Substitutions in a nanobody directed at a sigma-70 region 4 protein

The target is an RNA polymerase sigma-70 region 4 domain-containing protein from Eubacteriales.

Target sequence: MSNTLNRIRKYRELLADINEIDIRIQELEEDILGISGQGMEERTGKTYKITSSVEQQAEKLIEKKEQLYREQIIKKRELKRIENAITILTEEERDIMQIVHIEHRKYYVVQEKLKLSYQRVKQLEKQAAKKMEKYIY

Starting nanobody, numbered sequentially: DVQLVESGGGLVQPGGSLRLSCAASESISRILLMAWYRQGPGEQRELVAVIALSGSTKYADSVKGRFTISRDNAKNMVYLLMSNLRPEDTAVYYCNRLNSGPWGQGTQVTVSS

Here is the predicted structure of the unmutated complex.
Amino acid sequence: MSNTLNRIRKYRELLADINEIDIRIQELEEDILGISGQGMEERTGKTYKITSSVEQQAEKLIEKKEQLYREQIIKKRELKRIENAITILTEEERDIMQIVHIEHRKYYVVQEKLKLSYQRVKQLEKQAAKKMEKYIY
Amino acid sequence: DVQLVESGGGLVQPGGSLRLSCAASESISRILLMAWYRQGPGEQRELVAVIALSGSTKYADSVKGRFTISRDNAKNMVYLLMSNLRPEDTAVYYCNRLNSGPWGQGTQVTVSS
Repeated sequence: MSNTLNRIRKYRELLADINEIDIRIQELEEDILGISGQGMEERTGKTYKITSSVEQQAEKLIEKKEQLYREQIIKKRELKRIENAITILTEEERDIMQIVHIEHRKYYVVQEKLKLSYQRVKQLEKQAAKKMEKYIY
Repeated sequence: DVQLVESGGGLVQPGGSLRLSCAASESISRILLMAWYRQGPGEQRELVAVIALSGSTKYADSVKGRFTISRDNAKNMVYLLMSNLRPEDTAVYYCNRLNSGPWGQGTQVTVSS
């Protein structure tokens, strides 16, 4: 299976990863707010030490959140490349990509829909992958 | 095959708004690209808007800024919110997967001249 087809097959997994990153970012934001509240609650003669520790904890969480945003941006760009690449295909080529590679269904499903042989479906699949290569870089 | 039933069309004044609905008979949660098309009298069916599973959208130039496509995968629904309607938007509107038959009956939108 070509590199292009392998990337298309991961579309739904990639979308799930993006959604999971959203959840993790929300959890980090809640943790950051909790730490900030702790720092505000305690004002003593050793406030420098307590404040410094709270600041260090918050910085680590903020850095992790920024890392997650960067990971998510890369994944979102990949999704958009796949979406764009599919739009240039013919109806038959698009049905093959949707049924076999997005939905992960067997080739016989698209063979029955299109009334085509396995060999013809594989030929169209190869043509589609070649067309999409310049958009999935 | 997924069966698609369009609704929400009607007669509207220029500058008015309508919201079209598309009910799917099966889950659309794995369908990468859903689309709205329209066909005016004596014209070829043309693509109006596309929405991906990710929520990314694309629009025909003639409707950009006026139409909004959305999808609700949990309810198996696709929507087209049309605002600032013009007489040239008069058409039968169809919902489908991108470039996929068969087509439903569609829903008529008429913008009075």

All structures and binding effects reported here are computed predictions, not measurements.

Trial 1. R30I+L33R+G101K. In CDR1, R30 packs against the like-charged target R12 and makes a backbone hydrogen bond to target Q98, while L33 grazes target I86, T87 and Q98. In CDR3, the G101 backbone bonds to target E91. The variant is predicted to be a far looser binder than the incumbent, here the starting design. No reliable pose emerges. A charge beside hydrophobic target I86 may be costly, but the three effects cannot be separated.

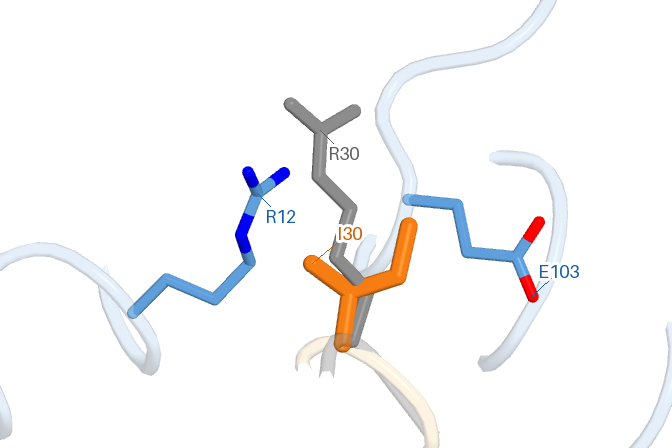
R30I near target R12 and E103, with the old side chain gray, the new one orange and target residues blue. Dashes in these pictures mark polar contacts in a single prediction; the text goes by what most predictions agree on, which may be fewer bonds.

Trial 2. N99G. N99, in CDR3, rests against target E91 and R94. In silico, affinity improves over the incumbent. G99 only brushes target E91 and D95, but its neighbors gain: binder R97 forms a salt bridge with target E103, and binder S100 hydrogen-bonds to target D95 through backbone and side chain. Removing the side chain probably lets the loop settle differently. N99G is carried forward.

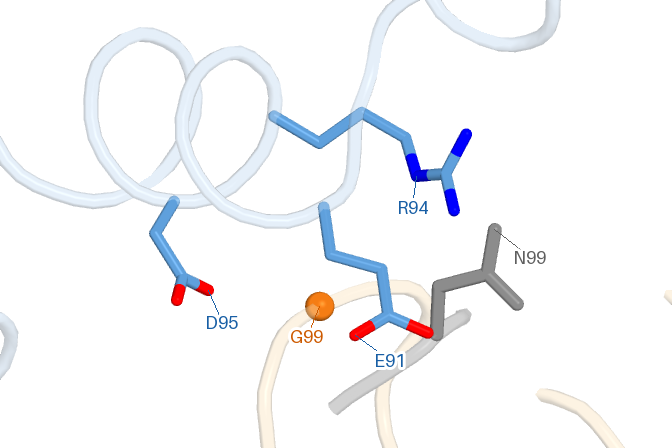
N99G with target E91, R94 and D95.

Trial 3. G99A+S100G. G99 has little contact, whereas S100 holds target D95 by two hydrogen bonds. With both substitutions in place, predicted binding falls. A99 packs against target R94 and D95, but G100 merely skims target E91. The binder's R97 salt bridge goes, as does a backbone bond from its G101 to target K113. Losing the grip on D95 is a plausible cause, though neither substitution is isolated.

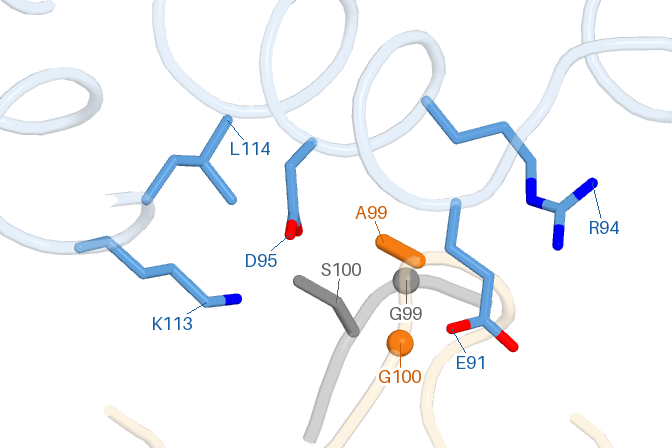
G99A+S100G with target E91, R94, D95 and K113.

Trial 4. S56N+G99S. S56, in CDR2, hydrogen-bonds to target E83, and G99 lies lightly against target E91 and D95. Modelled binding surpasses that of the incumbent. N56 keeps the hydrogen bond and adds packing on target K80 and E83, while S99 stays peripheral. The longer amide may cover more helix without giving up the polar contact, but the credit belongs to the pair. Both are carried forward.

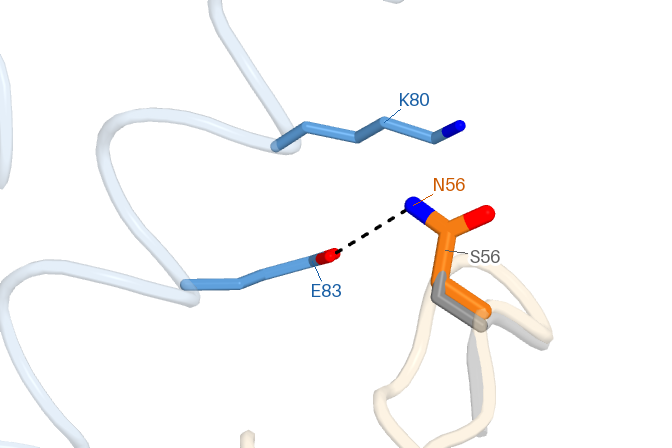
S56N with target K80 and E83.

Trial 5. L53F. L53, in CDR2, packs against target Y11. Benchmarked against the incumbent, the variant ranks far lower for predicted binding. F53 reaches target L15 as well as Y11, and binder R30 gains a bond to the target E103 backbone but loses its packing on target R12. The contacts do not explain so large a drop; a rigid ring may fit poorly here and disturb CDR1.

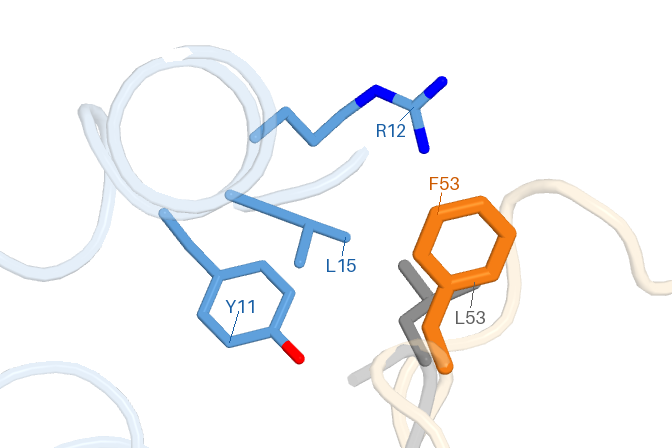
L53F with target Y11, R12 and L15.

Trial 6. L32R+L33Y+S100T. L32, in CDR1, sits against target Y11, I86 and I102, its backbone bonded to target Q98. L33 grazes target I86 and T87, and S100 bonds to target D95. Computed affinity is far lower than the incumbent's. The model finds no convincing placement. Arginine is chemically ill suited to the hydrophobic patch that L32 fills, making it a suspect, although it is never tested alone.

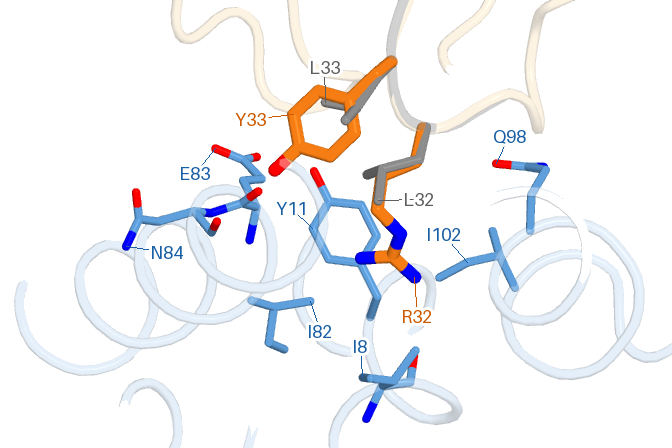
L32R+L33Y, overlaid on the incumbent's pose, with target Y11, E83, Q98 and I102.

Trial 7. L53W+G101A. L53 contacts target Y11, and the G101 backbone bonds to target K113. The result is a looser predicted binder than the incumbent. W53 spreads over target Y11, R12, L15 and I102, while A101 has no lasting contact. Either the bulky ring or the lost backbone bond could be responsible. As with phenylalanine, wider contact at position 53 does not ensure a better fit.

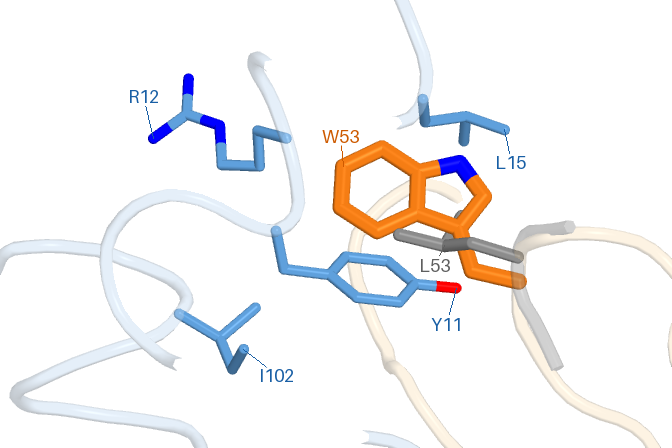
L53W with target Y11, R12, L15 and I102.

Trial 8. S99R. S99 lies at the edge of target E91, D95 and K113. In silico, affinity declines relative to the incumbent. R99 forms a salt bridge with target D95 but approaches the positive target K113. Binder S100 switches its bonds from target D95 to E91, and binder D1, in the framework, loses its salt bridge with target K113. The new ion pair seems to cost more in displaced contacts than it returns.

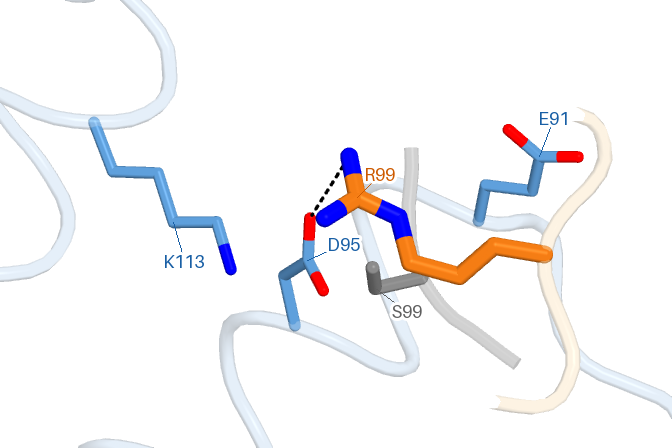
S99R with target E91, D95 and K113.

Trial 9. L33I+S100L. L33 barely reaches target I86 and T87, and S100 bonds twice to target D95. With these substitutions, predicted binding falls sharply. I33 remains marginal, L100 packs against target E91 and E92 without bonding to D95, and the binder's D1 salt bridge disappears. A hydrocarbon among carboxylates is probably a poor replacement for a hydroxyl, though I33 may contribute.

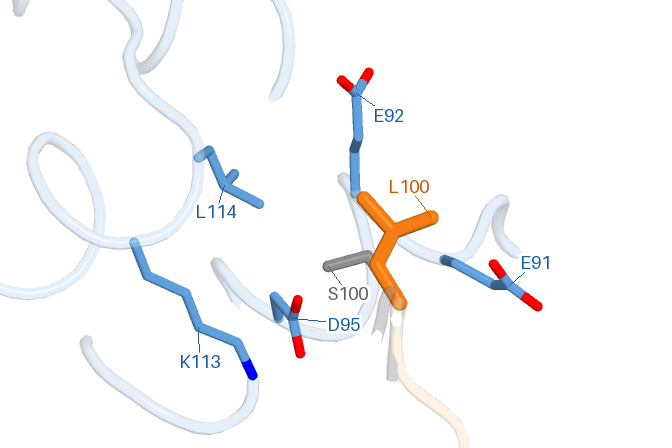
S100L with target E91, E92, D95 and K113.

Trial 10. S29A+R30N+N56Y. S29, in CDR1, has no stable contact, R30 meets target R12 and Q98, and N56 packs on target K80 and bonds to target E83. Modelled binding trails the incumbent's by a wide margin. A29 stays uninvolved, and N30 hydrogen-bonds to target R12. Y56 retains only target K80, and binder L32 loses target I102. Those lost contacts may outweigh any relief of charge repulsion at position 30.

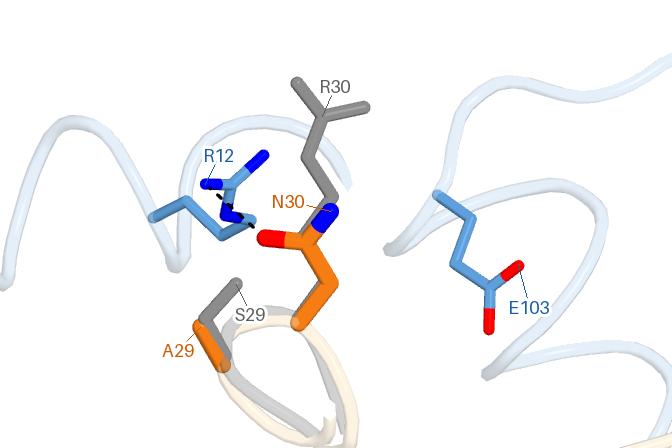
S29A+R30N with target R12 and E103.

Trial 11. S54L+N56Q+S99Y. S54, in CDR2, bonds to target Y11 through the backbone and shares target E83 with binder N56. S99 makes only glancing contacts. Against the incumbent, the variant ranks far lower for predicted binding. Its pose is too uncertain to read. Leucine cannot replace the serine hydroxyl, and tyrosine may crowd CDR3, but both explanations are conjecture.

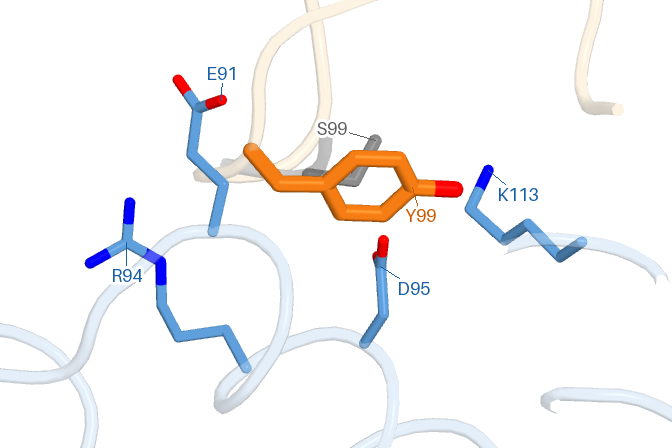
S99Y, overlaid on the incumbent's pose, with target E91, R94, D95 and K113.

Trial 12. L33F+L53M+L98M. L33 skims target I86 and T87, L53 packs on target Y11, and L98, in CDR3, packs on target R94 with a backbone bond to it. Computed affinity is higher than the incumbent's. F33 now rests firmly on target E83, I86 and T87, M53 covers target Y11, R12 and L15, and M98 keeps the leucine's contacts. The ring plausibly fills spare room, while flexible methionine may adapt where aromatics at 53 do not. No single substitution can be credited, and all three are carried forward.

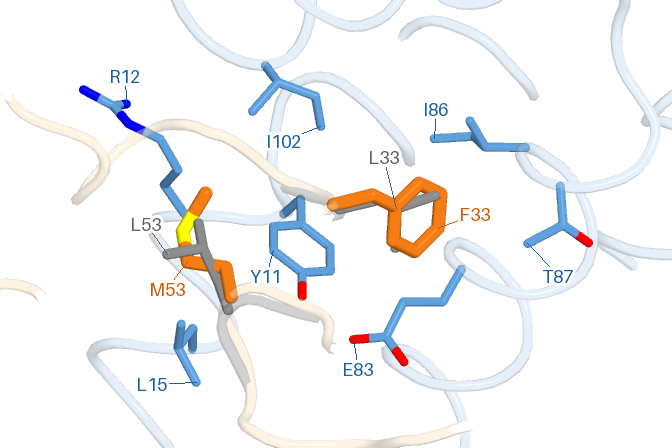
L33F+L53M with target Y11, R12, L15, E83, I86 and T87.

Trial 13. K58R+S99A+S100T. K58, in CDR2, hydrogen-bonds to target N84, S99 is peripheral, and S100 bonds to target D95. The variant is predicted to bind about as tightly as the incumbent. R58 shifts to target T87, and A99 remains peripheral. T100 preserves both D95 bonds and adds packing on target E91, E92, D95 and L114, while binder G101 loses its bond to target K113. The retained hydroxyl may explain the tolerance. The incumbent stays.

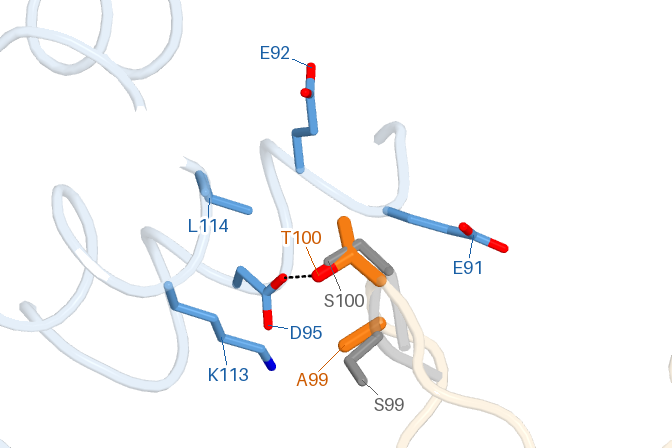
S99A+S100T with target E91, E92, D95, K113 and L114.

Trial 14. R30Y. R30 packs against target R12 despite their shared charge, and its backbone bonds to target Q98. In silico, affinity is on par with the incumbent. Y30 keeps the packing and backbone bond and replaces the repulsion with a hydrogen bond to target R12. This suggests that the charge clash costs little. R30 is retained.

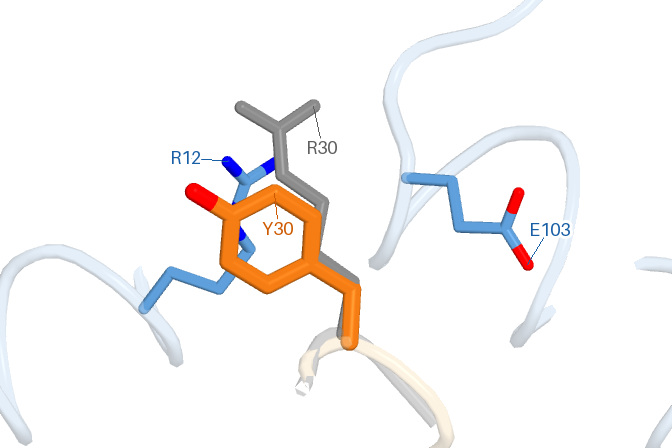
R30Y with target R12 and E103.

Trial 15. L32V+M98L+S99D. L32 spans target Y11, I86 and I102, M98 holds target R94, and S99 grazes target E91, D95 and K113. With all three in place, predicted binding falls steeply. The shorter V32 misses target I86, while L98 matches the methionine's contacts. D99 pairs with target K113 but presses against the negative target D95. Binder D1 and G101 lose K113, and binder S100 loses its backbone bond to D95. Thinner packing and a disturbed CDR3 could both contribute.

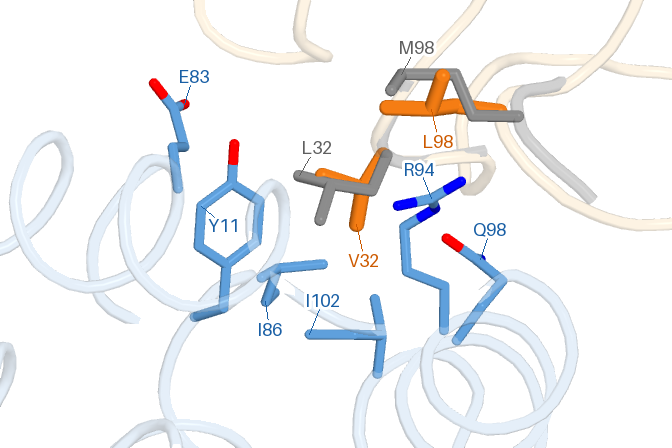
L32V+M98L with target Y11, I86, R94, Q98 and I102.

Trial 16. F33P. F33 packs on target E83, I86 and T87. Modelled binding falls far behind the incumbent's. No dependable pose is found. Proline removes the aromatic surface and constrains the backbone, which may also misplace the adjacent binder L32.

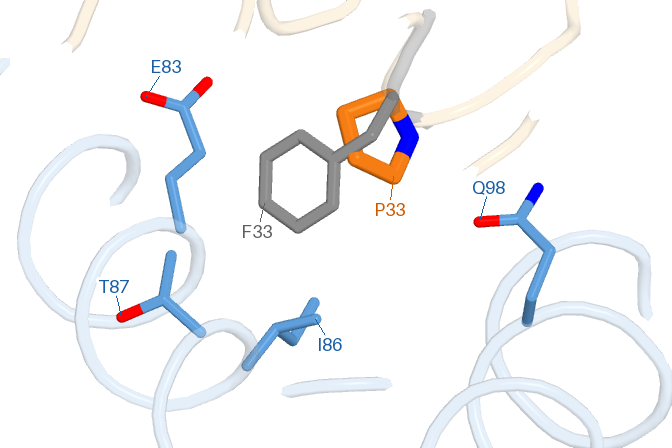
F33P with target E83, I86, T87 and Q98.

Trial 17. R97E+S99D. R97, in CDR3, now only brushes target E103, and S99 lightly meets target E91, D95 and K113. Benchmarked against the incumbent, the variant ranks lower for predicted binding. E97 makes no steady contact, and D99 sits near the like-charged target E91. Binder M98 gains target T87, but binder S100 and G101 lose their backbone bonds. Two added carboxylates probably suit this largely acidic surface poorly.

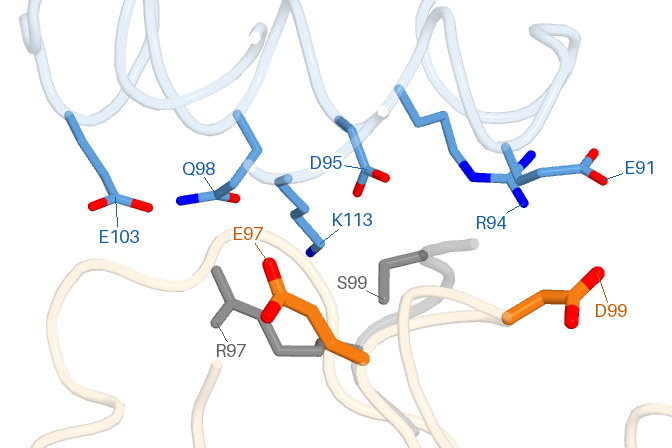
R97E+S99D with target E91, D95, E103 and K113.

The best design is the trial 12 variant, which differs from the start by L33F+L53M+S56N+L98M+N99S. It is predicted to bind far better than the start, with a confidently modelled interface.

Final sequence: DVQLVESGGGLVQPGGSLRLSCAASESISRILFMAWYRQGPGEQRELVAVIAMSGNTKYADSVKGRFTISRDNAKNMVYLLMSNLRPEDTAVYYCNRMSSGPWGQGTQVTVSS

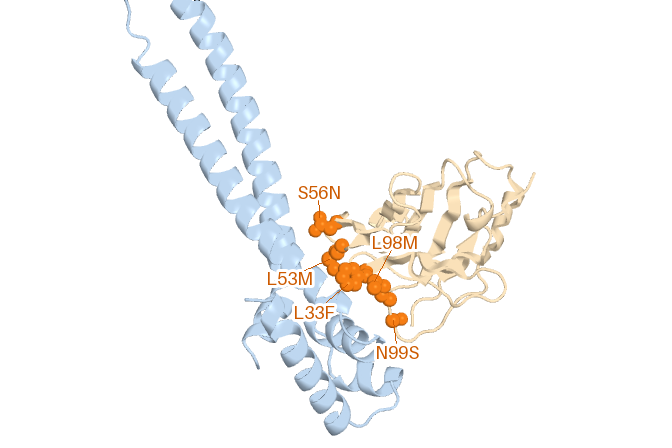
The final complex, with the target pale blue, the binder pale orange and the side chains that differ from the start as orange spheres.

The predictions favor a hydrophobic center on the binder: leucine at 32 against target Y11, I86 and I102, phenylalanine at 33 over target E83, I86 and T87, and flexible methionine at 53 along target Y11, R12 and L15. Beside it, they favor compact hydrogen-bonding residues, with binder S54 and N56 on target E83. Binder position 30 accepts arginine or tyrosine against target R12.

In CDR3, the favored pattern is methionine or leucine at 98 on target R94, a small uncharged residue at 99, serine or threonine at 100 for target D95, and glycine at 101 near target K113. Many of these preferences rest on combined substitutions and remain tentative. The predictions argue against aromatics at 53, proline at 33, arginine at 32 or 33, either charge at 99, and replacements that give up the hydrogen bonds to target E83 or D95.